A nanobody against a Eubacterium XRE family regulator

The target was an XRE family transcriptional regulator from Eubacterium, possibly a single domain of it. Its site combined helices and loops bearing many charged residues with a short hydrophobic strand near the C-terminus.

Target sequence: MFYYNIKESGKRIKELRKAKGLTQEKLSEKIGISCQGLKMIECGINGARIDTFVYLAEVLDTTIDYLVLGRSCMVIDDE

Starting nanobody sequence: EVQLVESGGGLVQPGGSLRLSCTASGMGAIVLKMGWYRQAPGNQRELAATIALNGRLTYADSVKGRFTISRDKNTVYLQMNSLKPEDTAVYYCHLLVSLEGSDLSTYWGQGTQVTVSS

Predicted complex (target, then binder):
Amino acid sequence: MFYYNIKESGKRIKELRKAKGLTQEKLSEKIGISCQGLKMIECGINGARIDTFVYLAEVLDTTIDYLVLGRSCMVIDDE
Amino acid sequence: EVQLVESGGGLVQPGGSLRLSCTASGMGAIVLKMGWYRQAPGNQRELAATIALNGRLTYADSVKGRFTISRDKNTVYLQMNSLKPEDTAVYYCHLLVSLEGSDLSTYWGQGTQVTVSS
């Protein structure tokens, strides 16, 4: 069952940020939150608000579904 | 293990067209981005075209309007029209996936030669 795991979600945000070559300072600026706020989200201490996830998905070229739940319709099948 | 099977490529005259394809298979990984990078002799590997999980398309400026990337599930296609000698390169399928534990991993195809010459 998929659920919002704050720690797992934070890791997905952090890994995608790194993959795009963005610092926490630059990403927090783009999504309109403090750098400390982003740090707390990425390390799983705080959850993110819905509007923060909307901005994150747009900037990181991903979906809220992936960031929040770690799921996608784009899964490689083992065939 | 994720496996990539590339096809297409070859020799074509300037102004010609080629279509590349790349199919990903293997363990159940979440695809975050797929696409093509290219490397001409003496140059670094550079982005040609990618498609991200949210559907955003990214093209190198040098190929905009001539190349079209598309995706059908775990297969990505690159339609290359109006080819120029400057497009000559080895084209590598690129795949970014999320594995168990949300670790990201990058996979590359073996490369497909595209040569545009008179």
């Amino acid at each position: 069952m998929f659920y919002y795991n704050i720690k797992e979600s934070g890791k997905r945000i952090k890994e995608l940020r790194k993959a795009k070559g963005l610092t926490q300072e630059k990403l927090s600026e783009k999504i309109g939150i403090s750098c400390q706020g982003l740090k707390m989200i990425e390390c799983g201490i705080n959850g993110a608000r819905i509007d923060t996830f909307v901005y994150l998905a747009e900037v990181l070229d991903t979906t809220i579904d992936y960031l929040v739940l770690g799921r996608s319709c784009m899964v490689i099948d083992d065939e | 293990e994720v496996q990539l099977v590339e096809s297409g490529g070859g020799l074509v005259q300037p102004g010609g067209s080629l279509r590349l394809s790349c199919t990903a298979s293997g363990m159940g990984a979440i695809v975050l981005k797929m696409g093509w990078y290219r490397q001409a002799p003496g140059n670094q590997r550079e982005l040609a075209a990618t498609i991200a999980l949210n559907g955003r398309l990214t093209y190198a400026d040098s190929v905009k309007g001539r190349f079209t990337i598309s995706r059908d599930k775990n297969t990505v296609y690159l339609q290359m029209n109006s080819l120029k000698p400057e497009d000559t390169a080895v084209y590598y399928c690129h795949l970014l996936v999320s594995l168990e534990g949300s670790d990201l991993s990058t996979y590359w195809g073996q490369g497909t030669q595209v040569t545009v010459s008179s």

All structures were predicted, and every verdict on binding was computed from them rather than measured. Numbering runs sequentially along each chain.

At the start, the binder's first recognition loop, CDR1, formed backbone hydrogen bonds with target Met74, Ile76 and Asp78. CDR2 lay against target Asp61 and Thr62, while CDR3 reached Lys11, Glu15, Leu16 and Tyr66. Each design was made from, and compared with, the best binder so far, called the incumbent.

As a result of Leu104Phe, predicted affinity decreased. The CDR3 leucine had rested against target Glu15 and Leu16. Phenylalanine kept those contacts and added Ala19, with small packing shifts elsewhere, so the contacts offered no clear explanation.

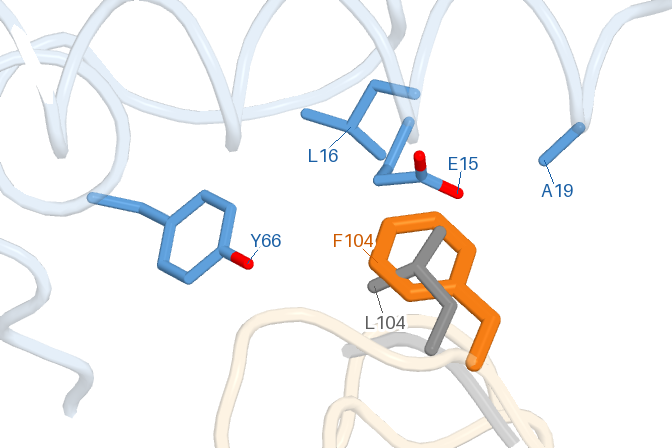
Leu104Phe near target Glu15, Leu16 and Ala19, with the old side chain gray, the new one orange and target residues blue. Dashes in these pictures mark polar contacts in a single prediction; the description keeps to bonds found in a majority of the models.

The Ala29Tyr+Asn54Arg design's modelled affinity seemed far lower than the incumbent's. Ala29 in CDR1 had paired with the backbone of target Ile76, and Asn54 in CDR2 had touched Asp61 and Thr62. No reliable binding arrangement emerged, perhaps because one or both positions lacked room for a larger residue.

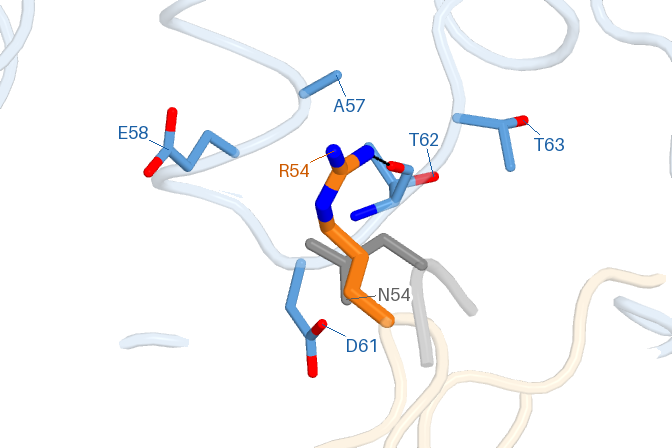
Asn54Arg near target Glu58, Asp61 and Thr62.

Gly26Ile+Ser98Trp was expected to bind much more weakly than the incumbent. Gly26 in CDR1 had bonded to the backbone of target Asp78, and Ser98 in CDR3 had hydrogen-bonded to Tyr66. With both small residues enlarged, the binder could not be placed with confidence.

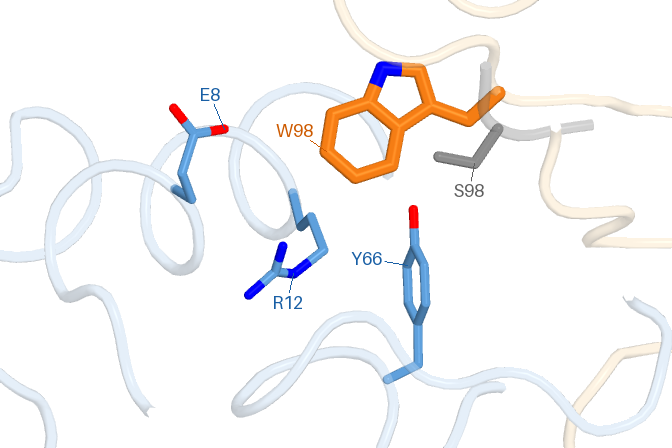
Ser98Trp near target Glu8, Arg12 and Tyr66.

Under Gly28Tyr+Lys33Glu, computed affinity moved sharply upward, and this design became the incumbent. In CDR1, position 28 traded a backbone hydrogen bond with target Ile76 for packing against Val75, while binder Ile30 and Val31 gained contact with target Ser72 and Val75, respectively. Position 33 had no stable partner before or after. Better coverage of the hydrophobic strand may have helped, but neither substitution was tested alone.

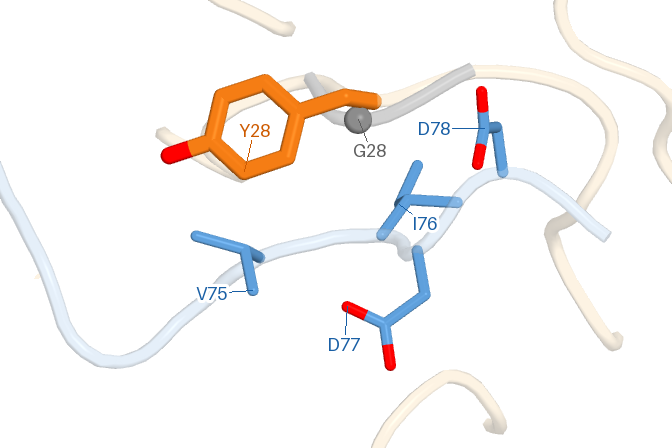
Gly28Tyr near target Val75, Ile76 and Asp77.

In a word, the prediction for Ser102Glu was worse. In the incumbent, this CDR3 serine hydrogen-bonded to target Arg12. Glutamate only grazed target Lys11, and binder Gly101 lost its backbone bond to that lysine. A complementary charge apparently did not ensure a salt bridge.

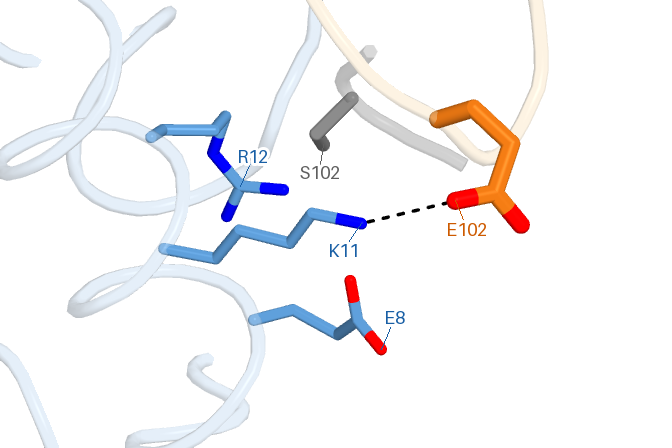
Ser102Glu near target Glu8, Lys11 and Arg12.

As a result of Leu32Val, modelled affinity fell steeply. The CDR1 residue still touched target Tyr66, but binder Ile30 lost target Arg71 and binder Leu53 lost Thr63, although other contacts formed. The shorter, beta-branched valine may have unsettled the surrounding packing.

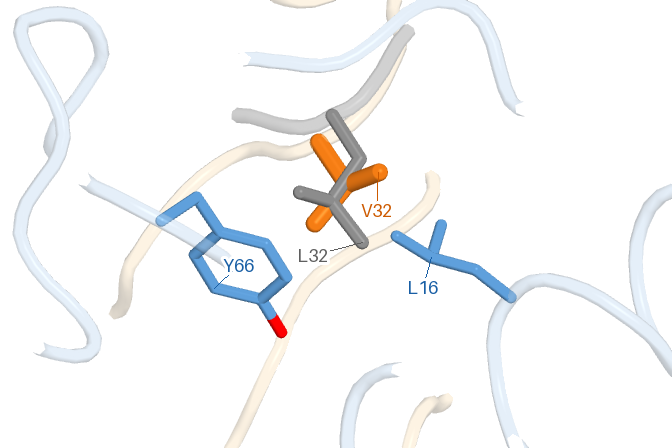
Leu32Val near target Leu16 and Tyr66.

The predicted affinity of Leu53Tyr appeared far below the incumbent's. The CDR2 leucine had nestled among target Thr62, Thr63, Tyr66 and Met74. Tyrosine yielded no dependable complex, suggesting that its ring was too large for this space.

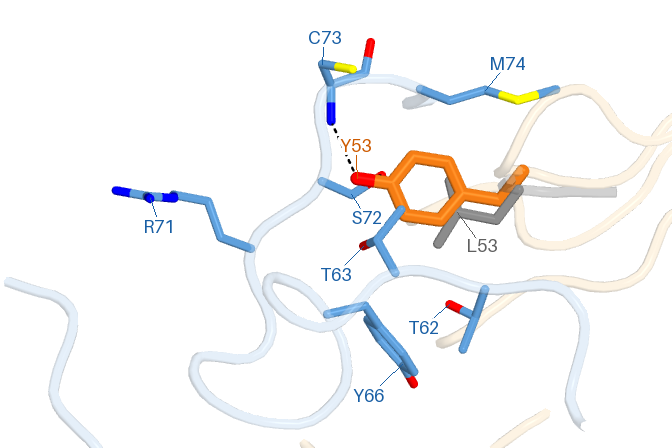
Leu53Tyr near target Thr62, Thr63, Tyr66 and Met74.

Leu53Asn was expected to bind more strongly than the incumbent, and replaced it. Asparagine gave up leucine's packing with target Thr63, Tyr66 and Met74, but stayed against Thr62 and hydrogen-bonded to it and to Ser72. A compact amide probably suited these polar neighbours better than a hydrocarbon did.

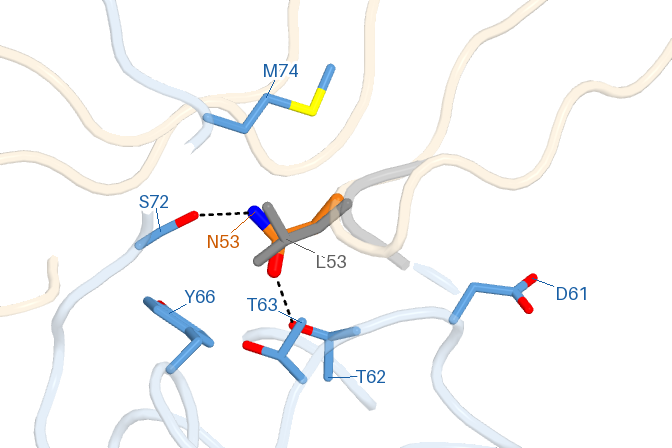
Leu53Asn near target Thr62, Ser72 and Met74.

Under Met27Leu+Asn54Asp, computed affinity dropped sharply. Met27 in CDR1 had only brushed target Ile76 and Asp78, whereas Asn54 had lain against Asp61 and Thr62. The new complex was too uncertain to interpret. Repulsion between the added aspartate and target Asp61 was plausible, though not isolated.

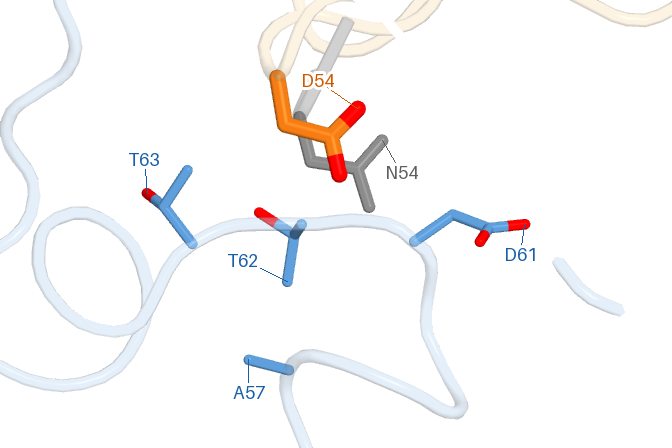
Asn54Asp, laid onto the earlier design's pose, near target Asp61 and Thr62.

The prediction for Leu99Tyr+Ser102Ala+Ser105Ala was, in a word, better, and all three CDR3 substitutions were carried forward. Ala102 stayed against target Lys11 and Arg12 without serine's hydrogen bond, and positions 99 and 105 had no lasting target contact in either form. Binder Val2 picked up contact with target Ile76. These changes did not reveal which substitution helped.

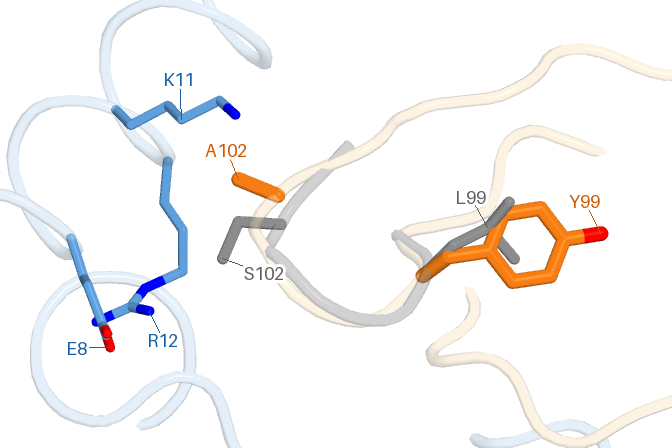
Ser102Ala and Leu99Tyr, shown with target Glu8, Lys11 and Arg12.

As a result of Gly26Arg+Ala52Val, predicted affinity decreased greatly. Position 26 exchanged its backbone bond to target Asp78 for contact with Asp77, while position 52 in CDR2 remained against Asp61. Binder Asn54 gained a bond to target Thr62, but binder Val2 and Ala24 lost Ile76, and Tyr28 lost Val75. Looser packing along the target strand may have been the cost.

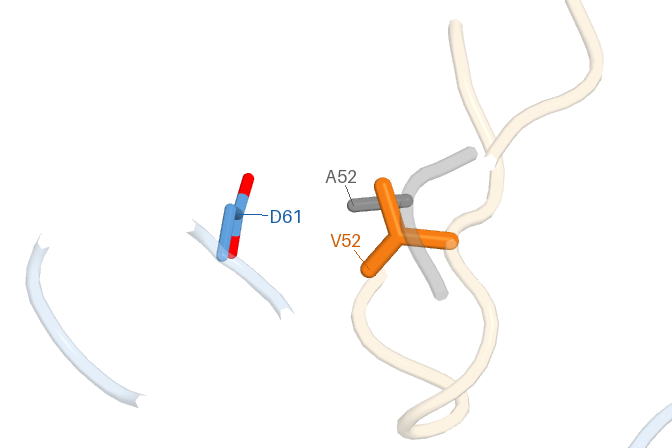
Ala52Val near target Asp61.

Seemingly, Ala52Thr+Asn53Val had a much lower modelled affinity than the incumbent. Thr52 still touched target Asp61. Val53 lay against target Thr62, Thr63 and Met74 but lacked asparagine's hydrogen bonds to Asp61, Thr62 and Ser72, and binder Arg56, Leu95 and Leu96 also lost contacts. The missing polar network was a likely cause, although threonine may have contributed.

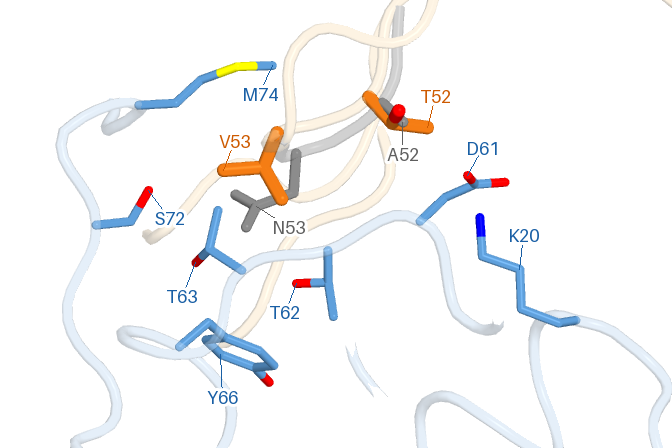
Asn53Val and Ala52Thr near target Asp61, Thr62, Ser72 and Met74.

Ala29Tyr+Asn53Asp was predicted to show far weaker binding than the incumbent. Tyr29 kept the backbone bond to target Ile76 and packed against it, while binder Asn74 lost that residue. Asp53 still bonded to target Thr62 and Ser72, but no longer to the Asp61 backbone. Either a negative charge near Asp61 or bulk at position 29 could have been responsible.

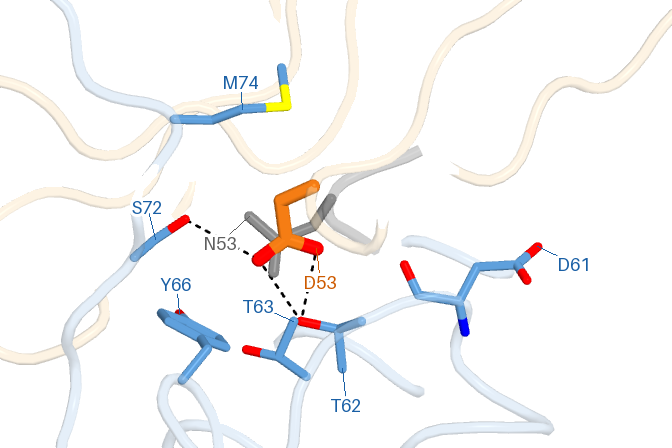
Asn53Asp near target Asp61, Thr62 and Ser72.

Under Leu32Ser+Ala52Thr, expected affinity moved far downward. Leucine had packed against target Tyr66 and alanine against Asp61, and their replacements gave no trustworthy placement. Loss of hydrophobic surface at 32 and crowding at 52 were both possible reasons.

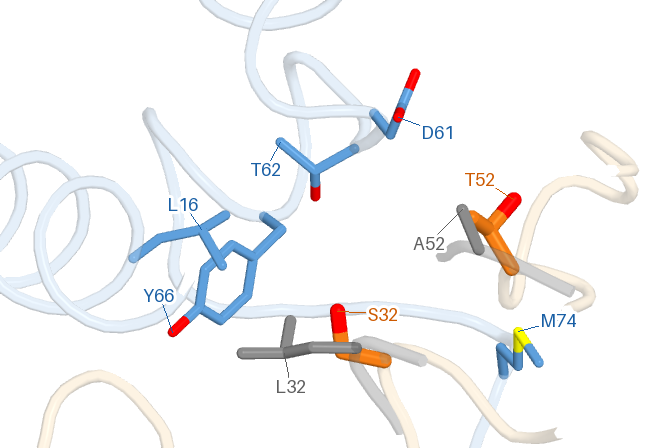
Leu32Ser and Ala52Thr, laid onto the earlier design's pose, near target Asp61 and Tyr66.

Put briefly, the prediction for Ile51Asp+Gly101Arg+Ala102Met was much worse. In CDR2, Asp51 lost isoleucine's contact with target Met74, and Asn53 lost its backbone bond to Asp61. In CDR3, Arg101 kept the backbone bond to target Lys11, and Met102 added Glu8 to its contacts. The losses suggested trouble in CDR2 without isolating it.

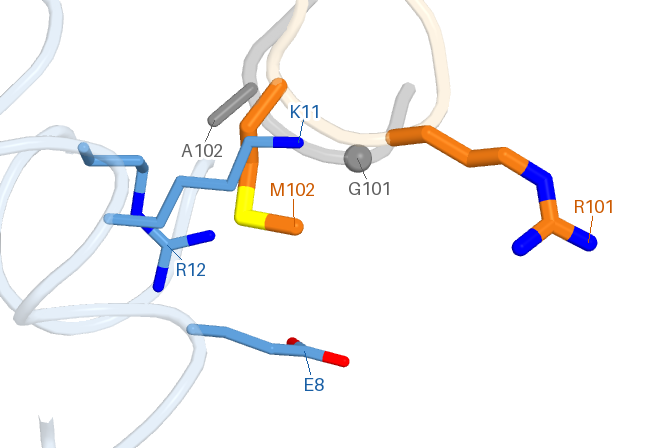
Ala102Met and Gly101Arg near target Glu8, Lys11 and Arg12.

After Glu33Asp, computed affinity roughly held, and the incumbent stayed. By this stage, binder Glu33 formed a salt bridge with target Lys20, which the shorter aspartate scarcely reached. The bridge itself therefore seemed to contribute little.

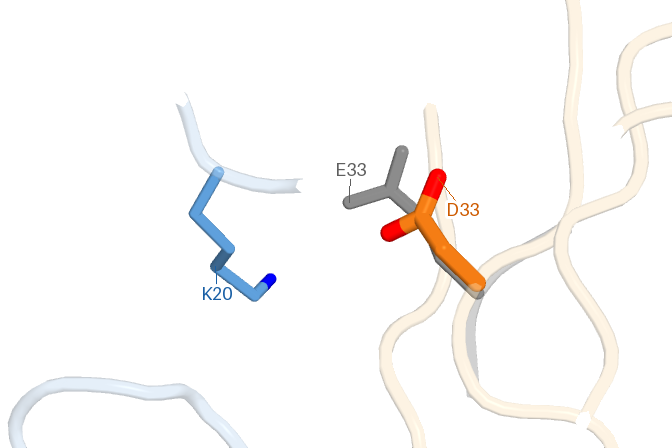
Glu33Asp near target Lys20.

The Leu32Tyr design's predicted affinity appeared far lower than the incumbent's. Where leucine had rested against target Tyr66, tyrosine left the binder without a well-defined position. Together with the valine and serine designs, this suggested a close requirement for leucine's size and shape.

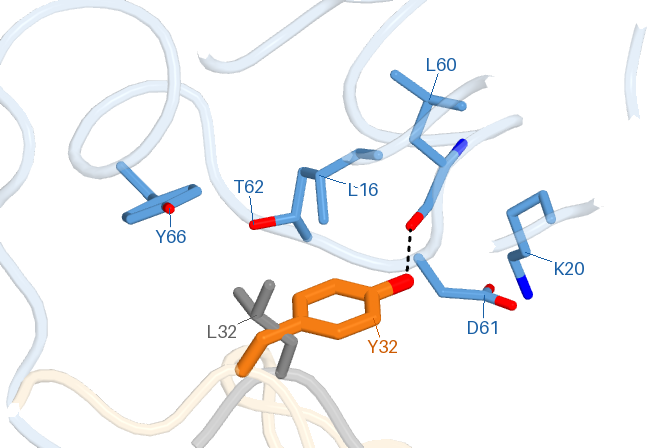
Leu32Tyr near target Leu16, Lys20 and Tyr66.

The best design overall was Gly28Tyr+Lys33Glu+Leu53Asn+Leu99Tyr+Ser102Ala+Ser105Ala. It had a confidently modelled interface and was predicted to bind far better than the starting nanobody.

Final sequence: EVQLVESGGGLVQPGGSLRLSCTASGMYAIVLEMGWYRQAPGNQRELAATIANNGRLTYADSVKGRFTISRDKNTVYLQMNSLKPEDTAVYYCHLLVSYEGADLATYWGQGTQVTVSS

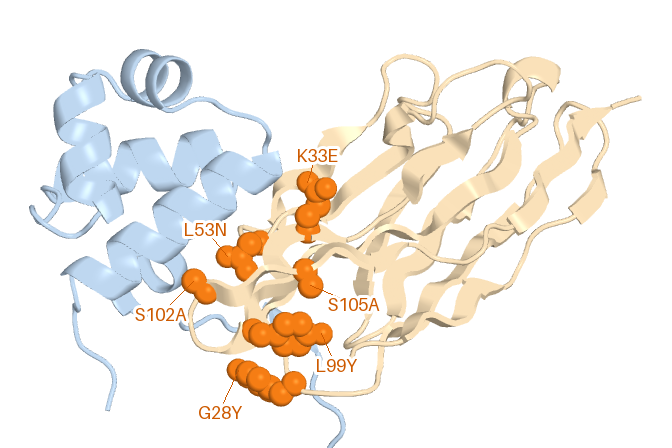
The whole final complex, with the target pale blue, the binder pale orange and side chains that differ from the start as orange spheres.

The predictions favored a binder that paired its CDR1 backbone, at Ala29 and Val31, with the target strand from Met74 to Ile76, and set Leu32 and Ser98 against target Tyr66. Tyrosine at 28, covering target Val75, was favored in company with an acidic residue at 33. In CDR2, the preferred pattern was hydrophobic Ile51, small Ala52 and neutral amides at 53 and 54, with Arg56 bridging to target Glu58 and Asp61. Asn53, bonding to target Thr62 and Ser72, was the only gain traced to a single substitution. CDR3 fared best with small residues at 101 and 102 beside target Lys11 and Arg12.

The predictions disfavored valine or tyrosine at binder position 32, tyrosine at 53, glutamate at 102 and phenylalanine at 104. Added bulk at 26, 29, 52, 54 or 98 and new acidic residues in CDR2 also looked best avoided, though that evidence came only from combined substitutions.